# Side-chain requirements of a minibinder against a DUF1244 protein

The binder covered a surface of the DUF1244 domain-containing protein from unclassified Alphaproteobacteria that comprised a partly hydrophobic helix, the proline-containing loop before it, and a neighbouring helical patch of mixed polarity. All structures and binding effects described here were computed, not measured.

Target sequence: MNSNADPLDDLDDVQAAAAFRRLVRHLRHRHDAQNIELMGLTGFCRNCLADWIRDAGYPGDKEAARAVIHGMPSAQWKERFQSPATPEQIAAMEASLSKNTQD

Starting minibinder, 90 residues: SLRREFERLVRIFRMIPKIYAPGPISEEQARYILEEIAEKGEGMSDEEIRRLIEKYFSKIGLPYERALPLVDLIIAFVNRPGAKEFIRSR

Co-folded model of the target and the binder:
Amino acid sequence: MNSNADPLDDLDDVQAAAAFRRLVRHLRHRHDAQNIELMGLTGFCRNCLADWIRDAGYPGDKEAARAVIHGMPSAQWKERFQSPATPEQIAAMEASLSKNTQD
Amino acid sequence: SLRREFERLVRIFRMIPKIYAPGPISEEQARYILEEIAEKGEGMSDEEIRRLIEKYFSKIGLPYERALPLVDLIIAFVNRPGAKEFIRSR
Repeated sequence: MNSNADPLDDLDDVQAAAAFRRLVRHLRHRHDAQNIELMGLTGFCRNCLADWIRDAGYPGDKEAARAVIHGMPSAQWKERFQSPATPEQIAAMEASLSKNTQD
Repeated sequence: SLRREFERLVRIFRMIPKIYAPGPISEEQARYILEEIAEKGEGMSDEEIRRLIEKYFSKIGLPYERALPLVDLIIAFVNRPGAKEFIRSR
């Protein structure tokens, strides 16, 4: 295994897991940040993190994984915190996501 | 062009359910729904097209009220001159 190509690959699994949990809890705290806004800024959102834990082997279905990330059932989060999309948010998301597949 | 506009609409429509519905839809499903709306929407008023869109959105669990900008983009495409001919020629 080439562990010297990228310092991120040298990060110990315990440290990486602790940092990931801190990231997720921070995103829960910042429930004012809409998933569509995160998509527009960074090309991913909380739902992407749910997909990524499933990609890594989490055995639950999509809803279970979303609940792990959001800290509550997805329907409850949407009711409490999710606002309707705006045209600007959709445009920003479209532009950002085109960069995710850059070649 | 109508092709470029349609492909943009497909990309946007695919992404919105990931955020606002229980899960994503496939590219094929997004194309199918948009083609159905464009074909069935021929000759309809904007309000009739909105009701048609709401019906398809409910089938995939996408809350119509939370995705109104997407609804507007779909109506704009359906109302483009030549849109139905473009869809039927595919």

Each candidate was made from the best design so far, termed the parent.

## The first and fourth binder helices

The first candidate combined R to K at position 8, I to D at 12, K to I at 18 and P to D at 22. Judged against the parent, it showed greatly diminished predicted binding. No reliable pose emerged. Binder I12 had rested against target I90 and E94, where aspartate would plausibly sacrifice hydrophobic contact and introduce repulsion.

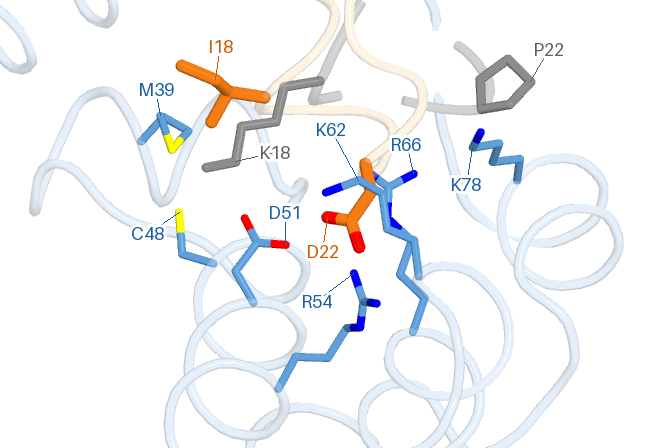
K to I at 18 and P to D at 22, overlaid on the parent's pose, with old side chains gray, new ones orange and target residues, including D51 and R66, blue. Dashes in these pictures mark polar contacts in a single prediction; the text counts only contacts that most of the models share.

With R to E at position 66, P to D at 69 and E to A at 85, modelled binding fell sharply. Binder R66 and P69 had lain along the target between Q82 and I90. Carboxylates probably suited its backbone carbonyls and nonpolar side chains poorly, although the new placement was uncertain.

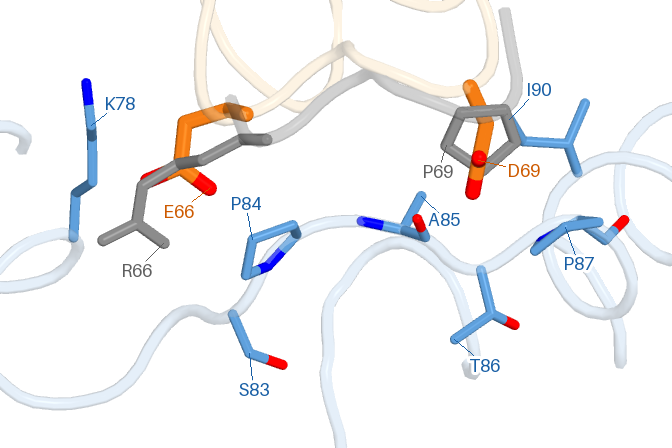
R to E at 66 and P to D at 69, beside target P84, A85 and P87.

Next came M to E at position 15, I to G at 19, K to E at 55 and P to D at 69. Predicted affinity worsened greatly, leaving no dependable complex. Binder M15 had covered target M93 and L97, and binder I19 had met target I36, so lost hydrophobic packing was a likely contributor.

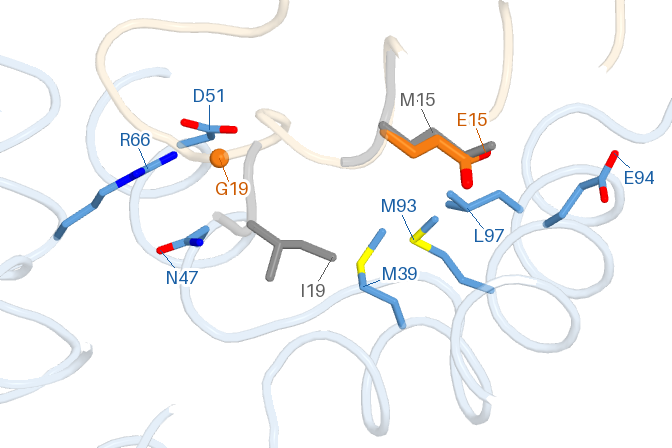
I to G at 19 and M to E at 15, overlaid on the parent's pose near target M39, M93 and L97.

## The end of the first helix and the target loop

Relative to the parent, K to F at position 18 conferred improved predicted binding. The lysine's salt bridge to target D51 disappeared, but backbone hydrogen bonds to target N47 and R66 persisted, and the ring settled against N47 and C48. This packing apparently outweighed both the ion pair and a lost contact between binder I16 and target M93. The candidate became the parent.

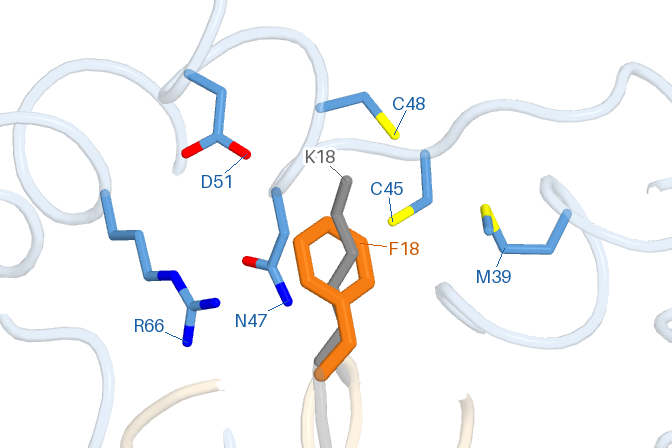
K to F at 18, beside target N47, C48 and D51.

Changing R to Y at position 8, I to V at 16, Y to M at 20 and R to H at 66 sent computed binding steeply down. The pose was unresolved. Methionine could not reproduce the hydrogen bonds from binder Y20 to the backbone of target S83 and A85, nor could tyrosine replace binder R8's salt bridge to target E94.

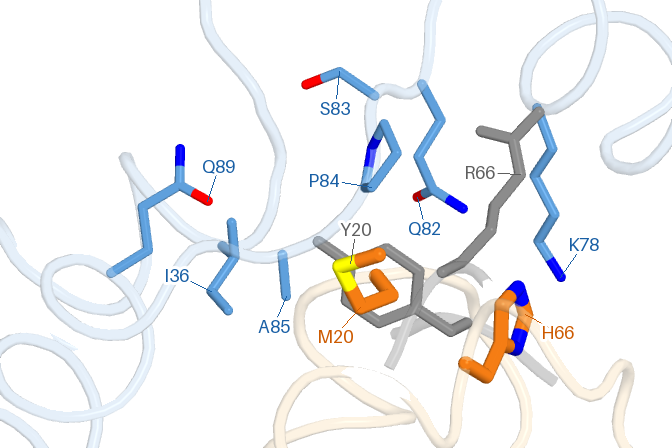
Y to M at 20 and R to H at 66, overlaid on the parent's pose near target Q82 to A85.

Another candidate carried I to E at position 12, Y to F at 20, E to M at 65 and R to Q at 66. Expected affinity was much worse, with no credible placement. Possible causes included the missing tyrosine hydroxyl and a new negative charge beside target E94.

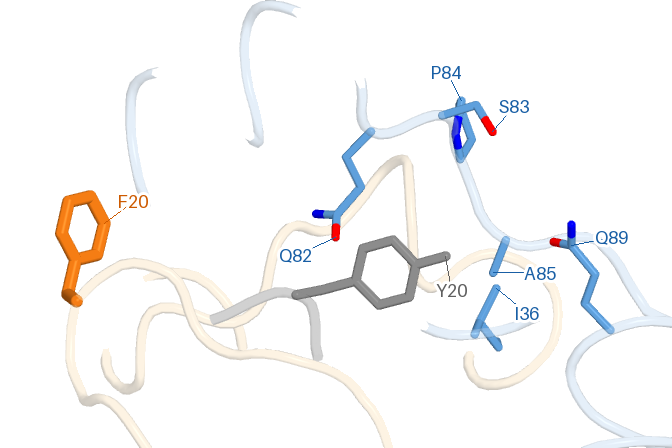
Y to F at 20, overlaid on the parent's pose near target I36, S83 and A85.

Compared with the parent, Y to V at position 20, A to D at 21, P to Q at 22 and P to D at 69 greatly weakened predicted binding. No trustworthy geometry was obtained, but valine was probably too short to reach target I36, Q82 and A85 as tyrosine had.

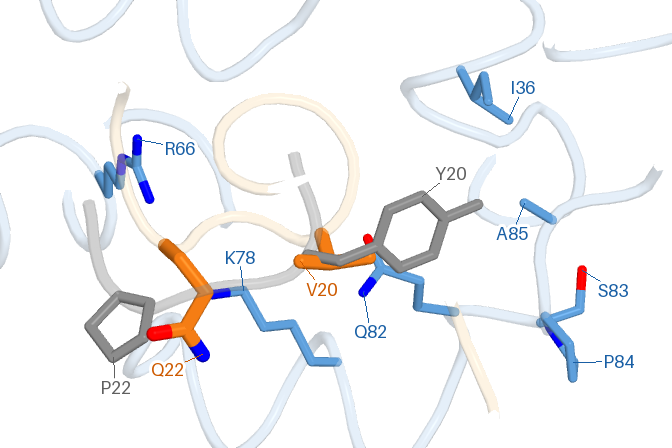
Y to V at 20 and P to Q at 22, overlaid on the parent's pose near target I36, R66 and Q82.

With P to D at position 22, E to S at 42 and P to A at 69, modelled binding rose. Binder A69 retained contact with target T86 and P87, while binder D22 lost proline's backbone bond to target R66 and approached the like-charged E63. The benefit may therefore have arisen elsewhere: binder R11 gained a salt bridge to target E94, and binder I19 and A21 gained backbone bonds to target Q82 and R66, respectively. All three changes were carried forward.

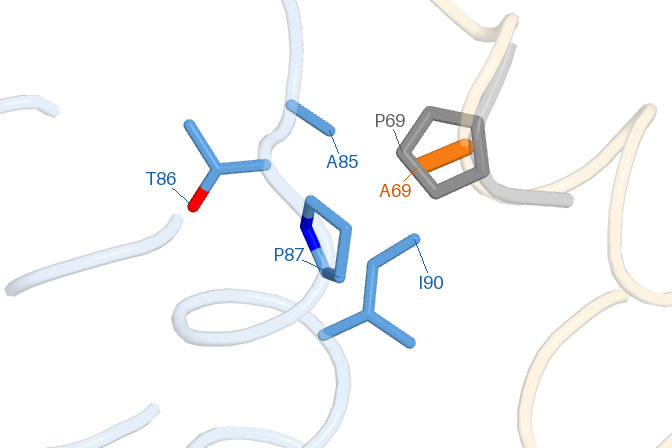
P to A at 69, beside target T86, P87 and I90.

Y to H at position 20 was then tested alone. Predicted affinity deteriorated severely, and the binder could not be placed reliably. Tyrosine had contacted target I36, Q82, P84 and A85 while bonding to the loop backbone. Histidine, although aromatic and polar, presumably lacked the reach to do both.

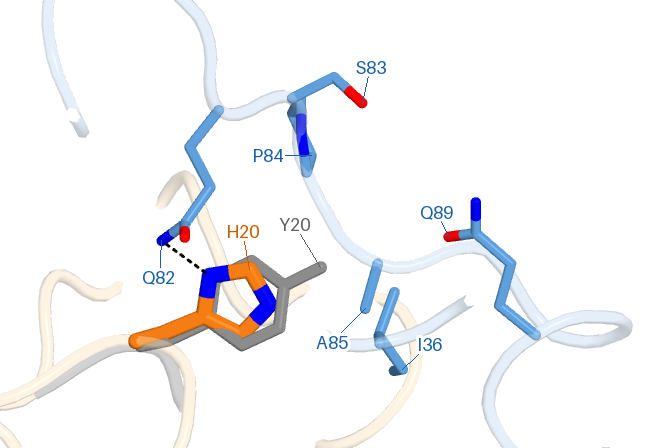
Y to H at 20, beside target I36 and Q82 to A85.

Against the parent, F to Y at position 18, D to P at 22, R to Q at 66 and A to G at 69 conferred much poorer computed binding. Binder Y18 added hydrogen bonds to target N47, C48 and D51, but binder G69 only grazed the surface, and the recently gained backbone bonds of binder I19 and A21 vanished. These losses may have outweighed the new bonds.

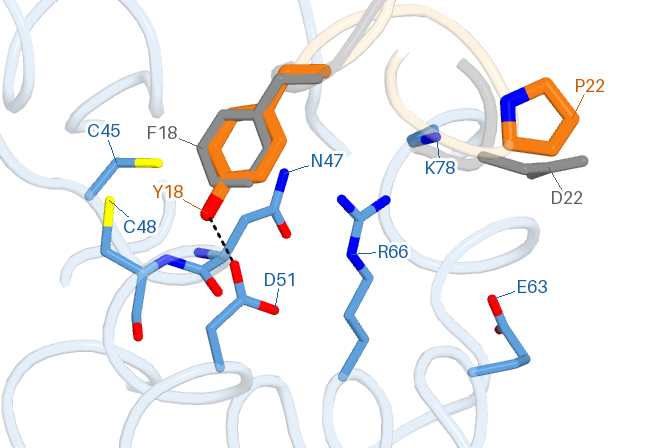
F to Y at 18 and D to P at 22, near target N47, D51 and R66.

## Packing along the target helix and loop

When I to V at position 12, A to S at 21 and A to L at 69 were combined, predicted binding dropped steeply. No clear pose remained. Leucine may have crowded target T86 and P87, against which alanine had fitted, but its effect was not isolated.

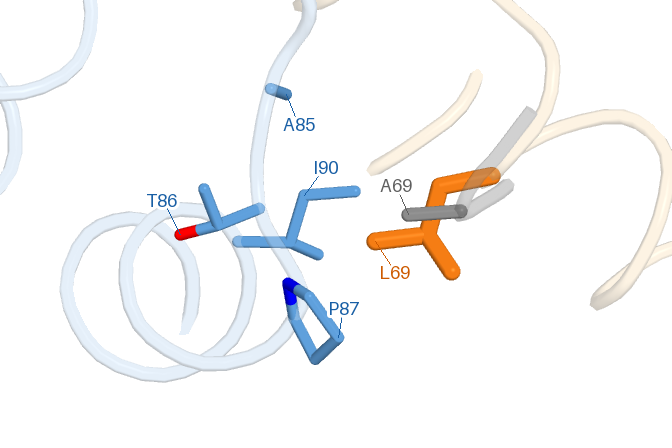
A to L at 69, beside target T86 and P87.

A further candidate introduced I to L at position 12, F to I at 18, I to L at 19 and Y to H at 20. Modelled affinity worsened greatly, without a convincing complex. Histidine alone had already done comparable damage, so any cost of reshaping binder I19 against target I36 and M39 remained unknown.

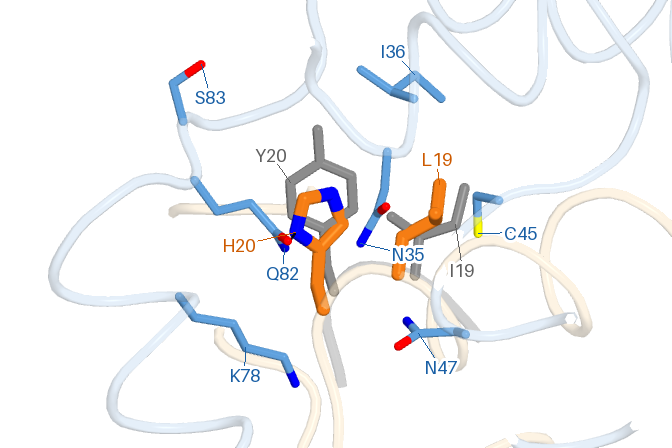
I to L at 19 and Y to H at 20, near target N35, I36 and Q82.

Judged against the parent, F to L at position 13, E to N at 65, R to Q at 66 and I to V at 75 improved predicted binding. Binder Q66 exchanged arginine's hydrogen bond to target Q82 for packing against P84, keeping the backbone bond to A85. Binder I16 regained target M93, while binder I19 met target N35 and released Q82. Binder positions 13 and 75 lacked persistent target contacts but may have adjusted the fold. This combination became the parent.

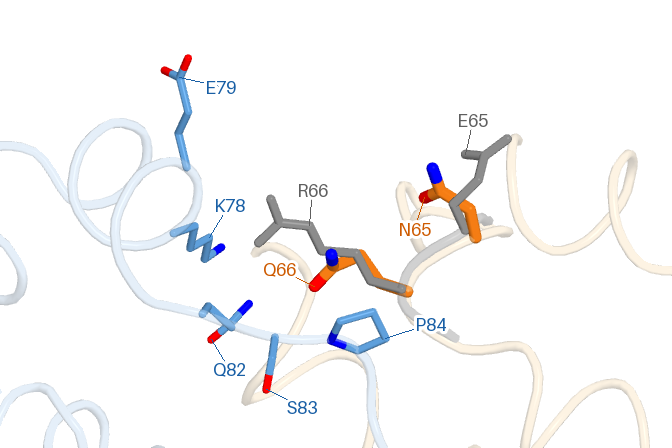
R to Q at 66 and E to N at 65, beside target Q82 and P84.

With R to Q at position 8, D to N at 22, Q to G at 66 and L to I at 73, computed binding went down. The salt bridge from binder position 8 to target E94 was lost, as was packing from binder position 66 against target P84. Binder I73 reached target I90 as binder I16 left it, apparently insufficient compensation.

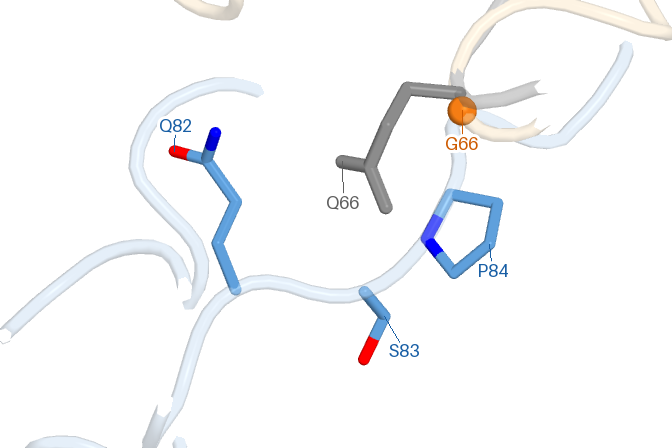
Q to G at 66, beside target Q82, S83 and P84.

Next were A to W at position 21, D to Q at 22 and Q to M at 66. Expected affinity was far worse. Binder W21 lost alanine's backbone bond to target K78, yet binder Q22 bonded to target K62 and E63, and binder M66 lay against target S83 and P84. The contacts did not readily explain so large a decline.

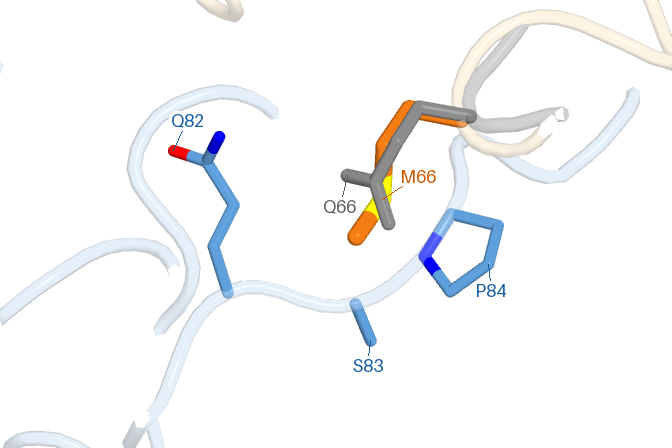
Q to M at 66, beside target Q82, S83 and P84.

Relative to the parent, I to V at position 12 left predicted binding essentially unchanged. Valine preserved the packing against target I90 and E94, suggesting that isoleucine's extra carbon was dispensable. The parent was retained.

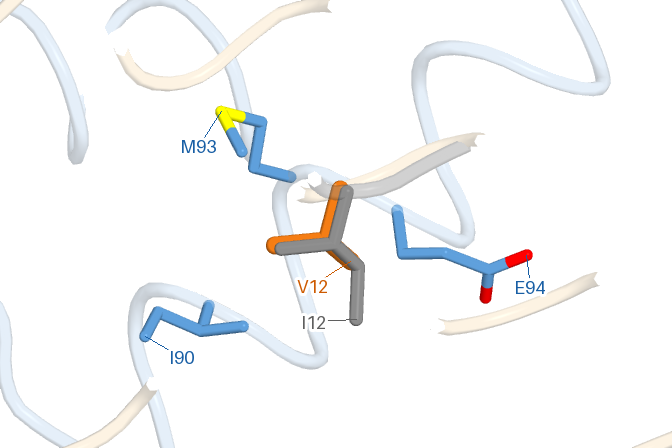
I to V at 12, beside target I90, M93 and E94.

## The interface as a whole

The best design carried L13, F18, D22, S42, N65, Q66, A69 and V75, and was predicted to bind far better than the starting design, through a well-defined interface.

Its sequence: SLRREFERLVRILRMIPFIYADGPISEEQARYILEEIAEKGSGMSDEEIRRLIEKYFSKIGLPYNQALALVDLIVAFVNRPGAKEFIRSR

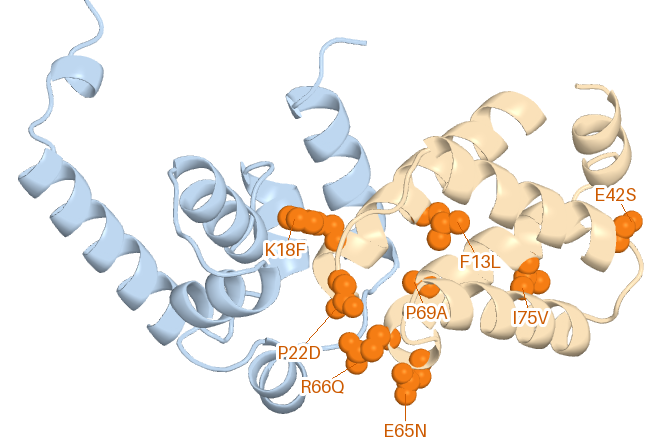
The final complex, with the target pale blue, the binder pale orange and side chains differing from the start as orange spheres.

The predictions favored two aromatic binder residues, each supported by a single change: phenylalanine at 18 against target N47 and C48, and tyrosine at 20 spanning target I36 and the backbone of S83 and A85. Binder position 12 accepted isoleucine or valine.

Less directly, they favored hydrophobic binder residues at 15 and 16 over target I90, M93 and L97, isoleucine at 19 against target I36, and arginines at 8 and 11 opposite target E94. Binder A21 supplied backbone bonds, while binder Q66 and A69 fitted the target loop. They argued against histidine at binder position 20 and, from combined changes only, against other replacements there, acidic residues at 12, 15 or 69, glycine at packing positions, and larger replacements for alanine at 21 or 69.